# Fitting a nanobody to the AP complex sigma subunit

This site on AP complex subunit sigma, from Euarchontoglires, poses a mixed chemical problem. Its strands and loops present hydrophobic side chains alongside arginines, lysines and polar backbone groups. Covering a hydrophobic surface is generally favorable, but stripping water from a polar group is costly unless the binder supplies a new partner.

Target sequence: MIHFILLFSRQGKLRLQKWYITLPDKERKKITREIVQIILSRGHRTSSFVDWKELKLVYKRYASLYFCCAIENQDNELLTLEIVHRYVELLDKYFGNVHFAGV

Starting nanobody: EVQLVESGGGLVQAGGSLRLSCAASGFPVNSRDMDWYRQAPGKQRVVVASIDTHGFVDYSNSVKGRFTISRDNAKNTVYLQMNSLKPEDTAVYYCAALEYNVELFWLRIYWGQGTQVTVSS

Computed backbone of the complex, before any changes:
């Protein structure tokens, strides 16, 4: 199960967010800050996977943006990375006109 | 209609300088995040510089200290000053503007046509 999707800049500014679990706004802001900090601190890592609490973070950089998808530990991280990669390719191929509402 | 037109590319010797321009129409350049990208032959398009709506800038490690992004709001233009050019900087350079819709959860990127930069040794 996907818990959330975050889209943030290289400076750490949150641009888009989608939550599939119900959390208070205060907790969502706390999680977002932690996730952004973890991913931005990794620099040019070869791995696009990070363990965080009871979740796996699957992320990919595209342009000046980072995509991050949080999944449960039993979920297929390689399939999730392929899904994230597909959305990034759609942004490039269709002149950046991609809607994430169906995720 | 949003349009971005790059200019200022060309052939330059290693160690030389170029200034790229991105003339925007249809929106103020300070109202959107603006990026410079490059695409070398057979490679993916990658960001090299960005400037946000508040004027904060960021660079890729490969160009930091050599390239400078700036904007002129009166001319509605974004610039990329490229100094100490290397053969590996050879690419098509693209200007891009990013538009976010938080309520509808979408992202739109507007691209220019690109300008070729060739750095000979």
């Amino acid at each position: 199960m996907i818990h959330f999707i975050l889209l943030f800049s290289r400076q750490g500014k949150l641009r888009l967010q989608k939550w599939y679990i119900t959390l208070p706004d205060k907790e969502r802001k706390k999680i977002t800050r932690e996730i952004v900090q973890i991913i931005l601190s990794r620099g040019h890592r070869t791995s696009s996977f990070v363990d965080w609490k009871e979740l796996k973070l699957v992320y990919k950089r595209y342009a000046s943006l980072y995509f991050c998808c949080a999944i449960e530990n039993q979920d297929n991280e390689l399939l999730t990375l392929e899904i994230v990669h597909r959305y990034v390719e759609l942004l490039d191929k269709y002149f950046g006109n991609v809607h994430f509402a169906g995720v | 209609e949003v349009q971005l037109v790059e200019s200022g590319g060309g052939l330059v010797q290693a160690g030389g300088s170029l200034r790229l321009s991105c003339a925007a129409s249809g929106f103020p350049v300070n109202s959107r995040d603006m990026d410079w990208y490059r695409q070398a032959p057979g490679k993916q398009r990658v960001v090299v510089a960005s400037i946000d709506t508040h004027g904060f800038v960021d660079y890729s490690n490969s160009v930091k200290g050599r390239f400078t992004i700036s904007r002129d709001n009166a001319k509605n233009t974004v610039y990329l000053q490229m100094n100490s050019l290397k053969p590996e900087d050879t690419a098509v350079y693209y200007c891009a503007a990013l538009e976010y819709n938080v309520e509808l959860f979408w992202l739109r990127i507007y691209w220019g046509q690109g300008t070729q930069v060739t750095v000979s040794s």

The structures and binding effects below are a prediction model's estimates, plausible but not measured. Residues are numbered sequentially along each chain, without an antibody numbering scheme.

In the starting model, the binder's CDR3 loop lies across target Leu16, Leu65 and the stretch from Gly96 to Phe100. CDR2 meets target Arg10 and Gln11, CDR1 reaches target Arg15 and Ser64, and the framework rests against target Ala63. Each candidate is made from the current lead, the best design so far, and compared with it.

## The flanking contacts

D35G + I109N scores below the starting design, which remains the lead. Originally, binder Asp35 in CDR1 hydrogen-bonds to target Ser64, and the backbone of binder Ile109 in CDR3 pairs with that of target Gly96. The candidate cannot be placed reliably on the target, so its contacts are unknown. Glycine has no side chain to make the Ser64 bond, but either replacement could be responsible.

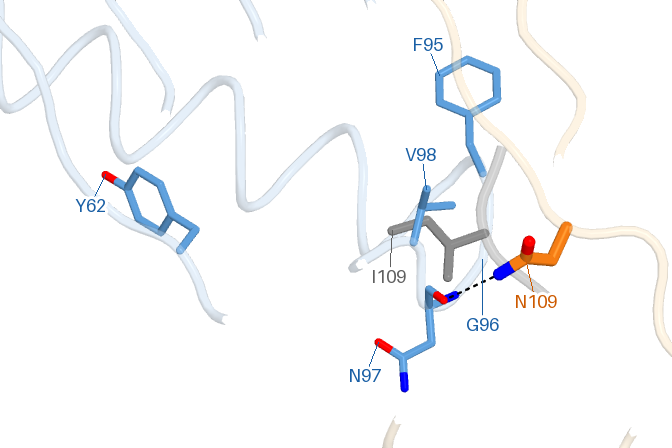
I109N near target Tyr62, Phe95 and Gly96, with the old side chain in gray, the new one in orange and target residues in blue. Each close-up shows one of several predicted models, with close polar atoms joined by dashes; the text follows the consensus of the predictions, so the two can differ.

F56D + W106S comes out ahead in the prediction, and both replacements are carried forward. In CDR2, binder Phe56 has no lasting contact with the target, whereas Asp56 forms a salt bridge with target Lys13. In CDR3, Ser106 lies against target His99, as the much larger tryptophan does before it. The new charge pair is a likely explanation, although the two effects cannot be separated here.

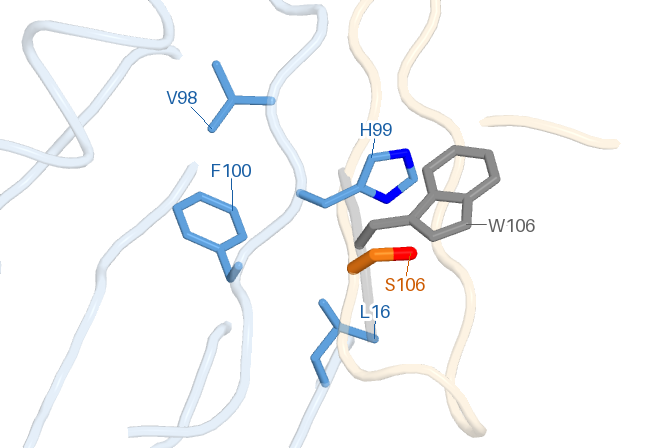
W106S beside target Leu16, Val98, His99 and Phe100.

## CDR3 over the strands

Y100W is predicted to diminish binding sharply. In the current lead, binder Tyr100 nestles against target Arg15, Leu16 and Leu65; with tryptophan, no dependable binding arrangement emerges. Aromatic character alone appears insufficient, perhaps because the larger double ring does not fit among these neighbors.

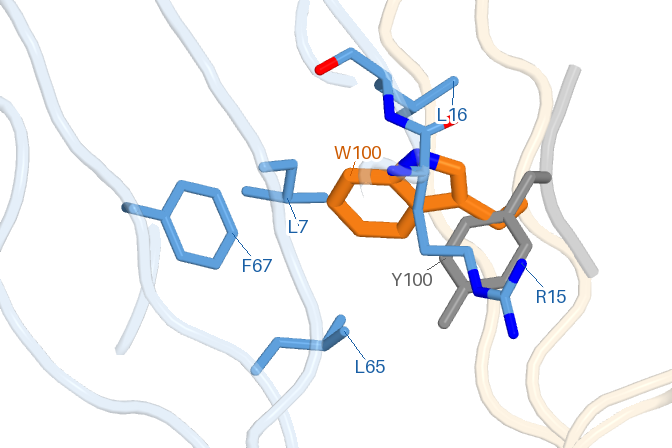
Y100W laid onto the earlier design's pose, among target Leu7, Arg15, Leu16, Leu65 and Phe67.

Y100Q + F105S scores far below the current lead. Besides binder Tyr100, it removes binder Phe105, whose ring touches target Ile5, Leu16, Gln17, Lys18 and Phe100. The resulting pose is too uncertain to interpret. Smaller polar side chains probably cannot cover these largely nonpolar surfaces, though this pair does not show what each ring contributes.

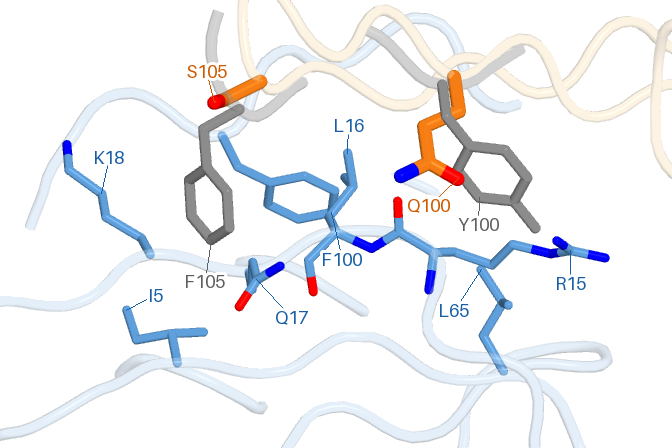
Y100Q + F105S laid onto the earlier design's pose, with target Ile5, Arg15, Leu16, Leu65 and Phe100.

V102Q is predicted to boost binding and joins the lead. Binder Val102 simply leans on target Leu16. Glutamine preserves that contact, and its amide adds a hydrogen bond to the backbone of target Gln17. The gain plausibly comes from a side chain that suits both features of the strand, with methylene groups for the leucine and a polar tip for the backbone.

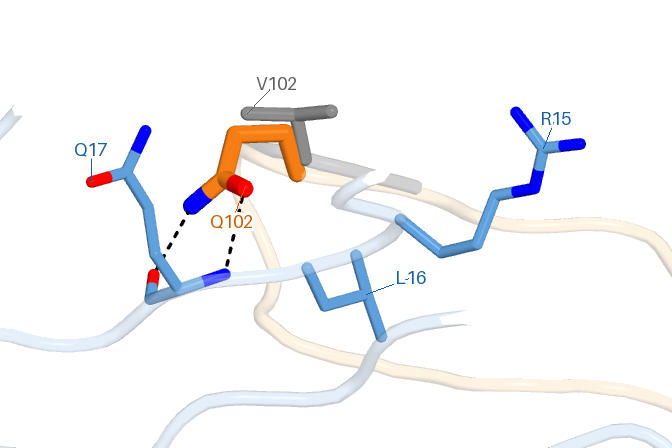
V102Q alongside target Arg15, Leu16 and Gln17.

## The base of CDR3 and the CDR2 face

On its own, I109N comes out behind in the prediction. In the current lead, binder Ile109 only grazes target Leu91, Phe95 and Gly96, and asparagine is similarly loose against target Phe95 and Asn97. Elsewhere, binder Asp52 loses its salt bridge to target Arg15, while binder Asp56 and Leu107 gain contact with target Gln11 and Leu16, respectively. An amide may suit this nonpolar corner poorly, but such faint contacts do not settle the cause.

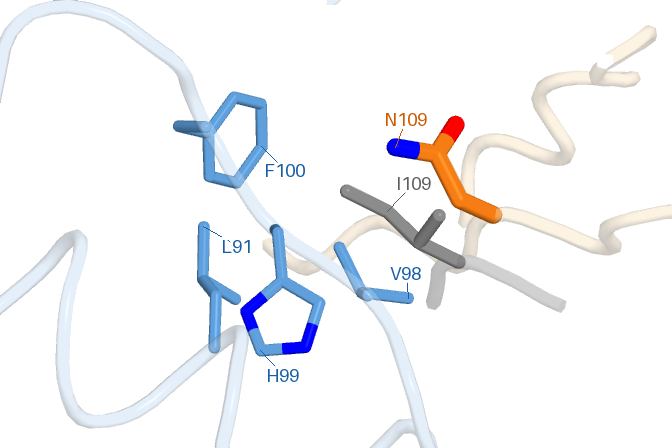
I109N with target Leu91, Val98, His99 and Phe100.

D58E + L107I scores about level with the current lead and is not kept. Binder Glu58 still lies against target Arg10 and Gln11 but lacks aspartate's salt bridge to Arg10, a residue that binder Val47 now touches. Binder Leu107 contacts target Leu65 and pairs with the backbone of target Val98; isoleucine exchanges these for packing against target Leu7, Leu16, Phe67, Leu91 and Phe100. Broader hydrophobic contact may offset the lost polar bonds, or both replacements may matter little.

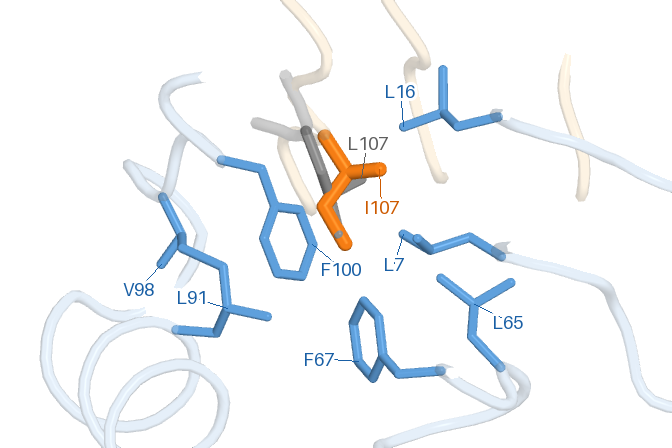
L107I among target Leu7, Leu16, Leu65, Phe67, Leu91, Val98 and Phe100.

With S50L + Y59Q, predicted binding is essentially unchanged, and the lead stands. Binder Ser50 only brushes target Gln11 and Ser64, while leucine settles against Gln11. Binder Tyr59 makes a backbone hydrogen bond to target Arg10, which Gln59 hardly reaches. Binder Leu107 also gains contact with target Phe100. As before, gains and losses may cancel.

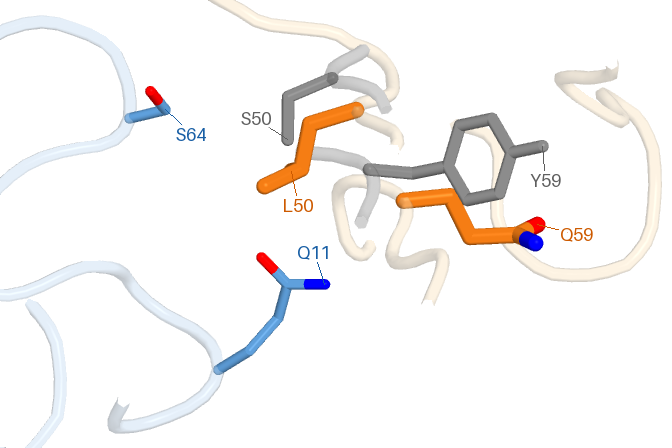
S50L + Y59Q near target Gln11 and Ser64.

H54D scores above the current lead and takes its place. Binder His54 in CDR2 makes only glancing contact with target Lys13, whereas aspartate forms a salt bridge with it. Binder Val47 also gains target Ser64, and binder Asp52 gives up its bridge to target Arg15. In the new lead, binder Asp52, Asp54 and Asp56 all pair with target Lys13, suggesting that an acidic loop complements this lysine well.

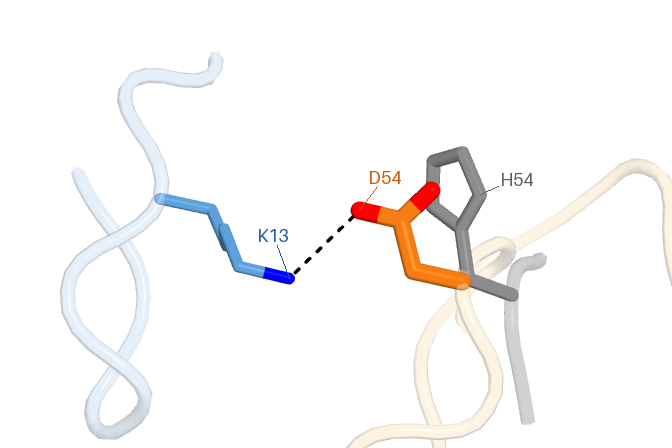
H54D next to target Lys13.

## The CDR3 tip and its surroundings

L104P is predicted to diminish binding. Binder Leu104 rests on target His99 and makes a backbone hydrogen bond to it; proline holds no stable contact. The backbone bond from binder Leu107 to target Val98 also disappears. In CDR2, binder Asp52 regains target Arg15, and the bond to target Gln11 passes from binder Asp56 to Val57. Proline lacks a backbone NH and restricts the chain's geometry, so it may bend CDR3 away from the target loop.

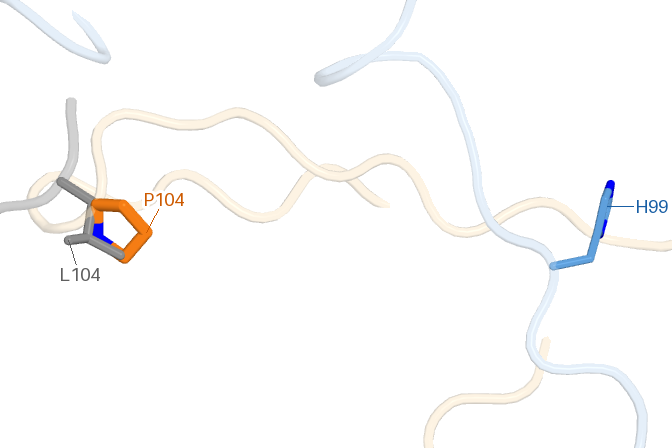
L104P beside target His99.

D35I + Y100H comes out far behind in the prediction. Binder Ile35 cannot reproduce aspartate's hydrogen bond to target Ser64 and only skims that residue and target Ala63. Binder His100 retains target Arg15 and Leu16 and adds a bond to the Arg15 backbone, but loses target Leu65. Binder Val47 and Gln102 also lose their packing against target Ser64 and Leu16, respectively, while binder Ile109 gains target Leu91. The new contacts apparently fail to compensate, but the loss cannot be assigned to either replacement alone.

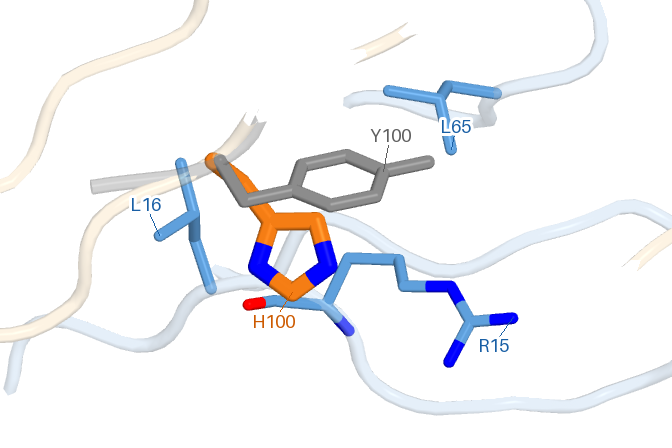
Y100H with target Arg15, Leu16 and Leu65.

S106I makes little difference to the prediction, so serine stays. Both side chains lie against target His99, and the backbone hydrogen bond between binder Phe105 and target Phe100 is lost without evident penalty. Tryptophan, serine and isoleucine all reach the same histidine, which suggests that this contact demands no particular shape.

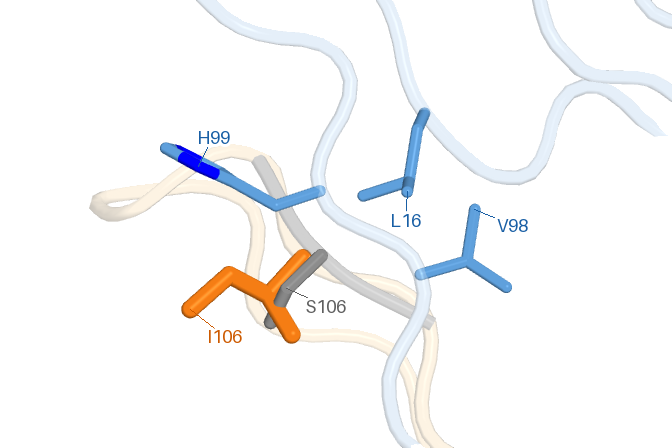
S106I near target Leu16, Val98 and His99.

L98F + L107V scores on a par with the current lead and is set aside. Binder Phe98 meets target Leu65 just as leucine does. The shorter Val107 keeps target Leu91 but loses target Leu65 and the backbone bond to target Val98; binder Phe105 again loses its bond to target Phe100. These positions seem to accept some variation in hydrophobic shape, although the larger residue could be compensating for the smaller.

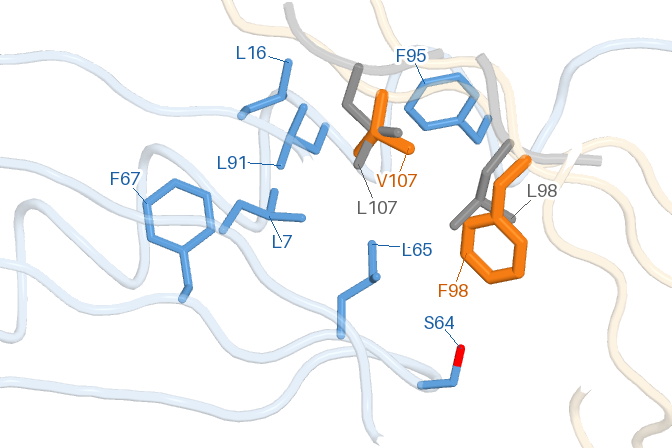
L98F + L107V among target Leu7, Leu16, Leu65, Phe67 and Leu91.

F105K is predicted to diminish binding greatly. Binder Lys105 still contacts target Lys18 and Phe100 and keeps the backbone bond to the latter. It also touches target Ala101 and bonds to the backbone of target Gln17, but the ring's packing against target Ile5, Leu16 and Gln17 is gone. Extra contacts from other CDR3 residues to target Leu7 and Leu91 do not rescue it. Lost hydrophobic coverage is the likely cost, perhaps compounded by a positive charge beside target Lys18.

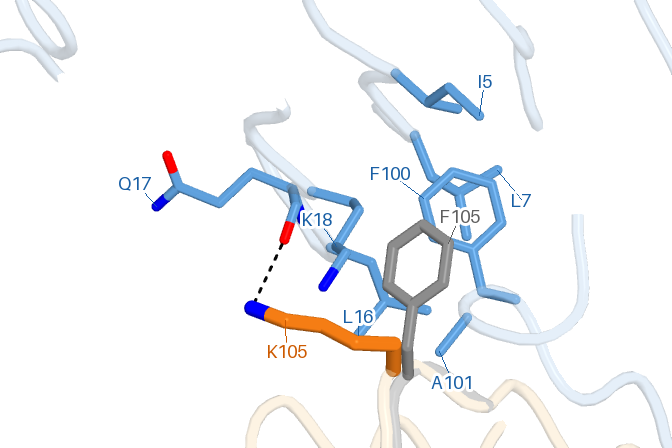
F105K with target Ile5, Leu16, Gln17, Lys18, Phe100 and Ala101.

## Along the target from Gln11 to Lys18

S50Y scores below the current lead. Where binder Ser50 scarcely meets target Gln11 and Ser64, tyrosine presses against Ser64. Binder Val47 then loses that residue, and binder Asp56 and Asp58 lose their contacts with target Gln11, although binder Val57 bonds to Gln11 and binder Asp52 pairs with target Arg15. Leucine is tolerated here in the earlier paired candidate, so the trouble may be a large, rigid ring displacing its neighbors.

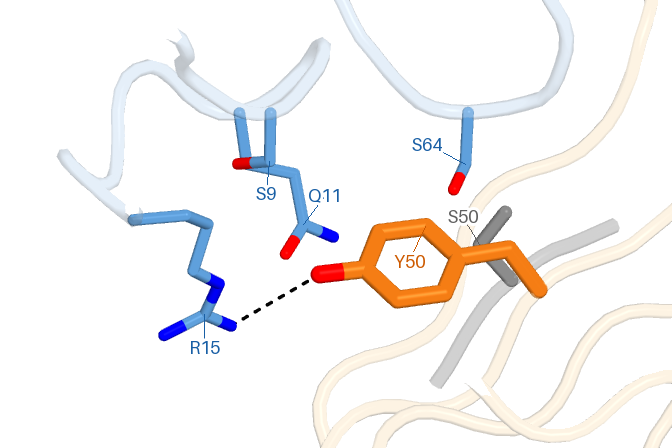
S50Y near target Ser9, Gln11, Arg15 and Ser64.

Y100M comes out behind in the prediction. Binder Met100 maintains contact with target Arg15 and Leu16 but not target Leu65. Elsewhere, binder Asp33 and Asp52 add contacts with target Arg15, and binder Asp56 packs against target Lys13 while losing its bond to target Gln11. A flexible hydrophobic chain seems to do part of tyrosine's job, which could explain why the setback is milder than with tryptophan.

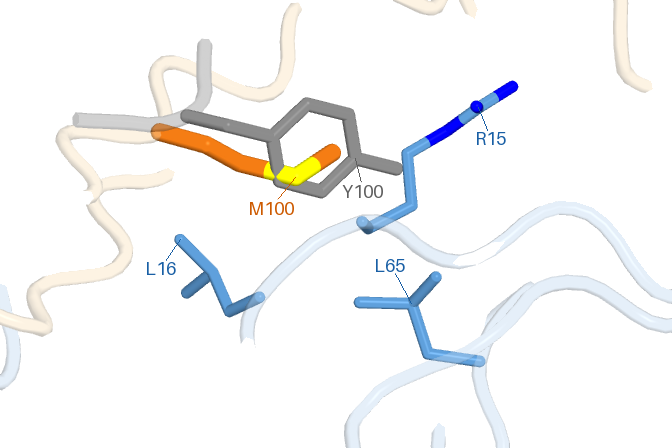
Y100M beside target Arg15, Leu16 and Leu65.

F105H is predicted to diminish binding. Like lysine, binder His105 keeps target Lys18 and Phe100 and bonds to the backbone of target Gln17, yet loses target Ile5 and Leu16. Binder Gln102 shifts its hydrogen bond from the backbone of target Gln17 to that of Arg15. The shared loss points to the importance of nonpolar packing here. Histidine may cost less than lysine because it is flat and mostly uncharged.

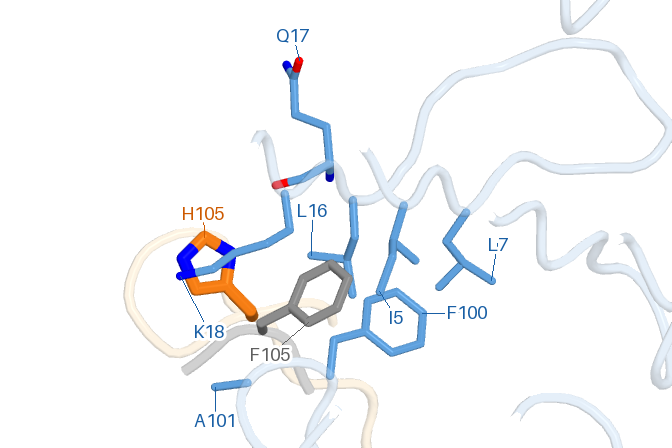
F105H among target Ile5, Leu16, Gln17, Lys18 and Phe100.

Y100D scores far below the current lead. Binder Asp100 forms a salt bridge with target Arg15 and still touches target Leu16, but tyrosine's contact with target Leu65 is missing. Binder Phe105 and Leu107 also lose their backbone bonds to target Phe100 and Val98. Compare position 54, where aspartate replaces a side chain with little contact. Here it replaces a well-packed ring and puts charge beside a leucine, a price the salt bridge apparently cannot repay.

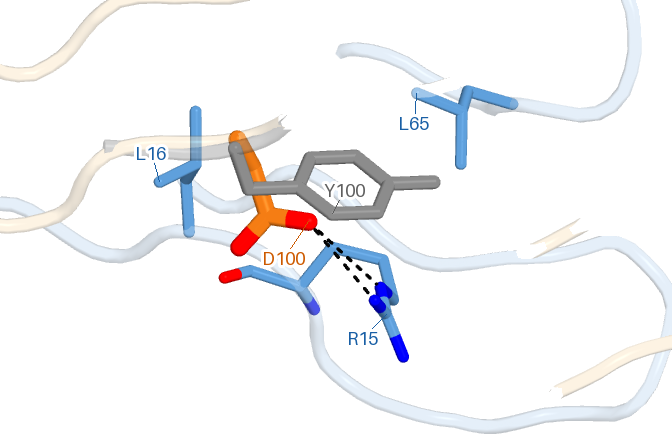
Y100D with target Arg15, Leu16 and Leu65.

## The whole interface

The best design of the series carries H54D + F56D + V102Q + W106S. It comes out far ahead of the start in the prediction, and its interface is modelled with moderate confidence.

Its sequence: EVQLVESGGGLVQAGGSLRLSCAASGFPVNSRDMDWYRQAPGKQRVVVASIDTDGDVDYSNSVKGRFTISRDNAKNTVYLQMNSLKPEDTAVYYCAALEYNQELFSLRIYWGQGTQVTVSS

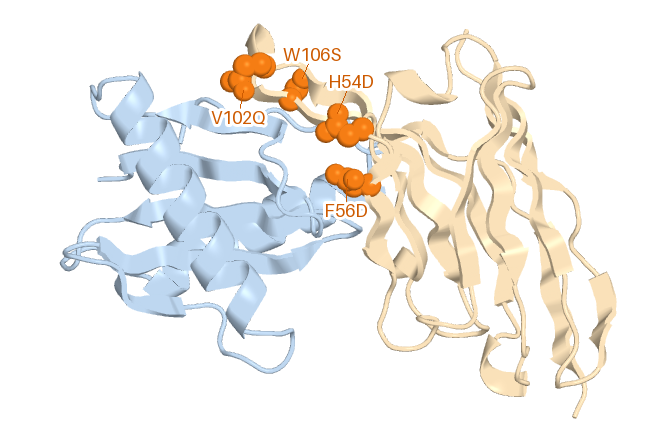
The whole final complex, with the target in pale blue, the binder in pale orange and side chains that differ from the start as orange spheres.

The predictions favor a hydrophobic CDR3 core built around binder Tyr100, spanning target Arg15, Leu16 and Leu65, and binder Phe105, covering target Ile5 and Leu16. Every candidate that alters either falls behind. Binder positions 98 and 107 support this core and tolerate the hydrophobic alternatives tried in pairs, while position 106 accepts serine or isoleucine. Leucine is preferred to proline at 104, and isoleucine to asparagine at 109.

Around the core, the predictions favor polar side chains with a partner in reach: binder Gln102 for the backbone of target Gln17, and binder Asp54 for target Lys13. Binder Asp56 at the same lysine and binder Asp35 at target Ser64 fit this pattern, though neither is tested alone. They disfavor a bulky ring at binder position 50, a larger ring at 100, and giving up the packing of Tyr100 or Phe105, even in exchange for a new hydrogen bond or salt bridge.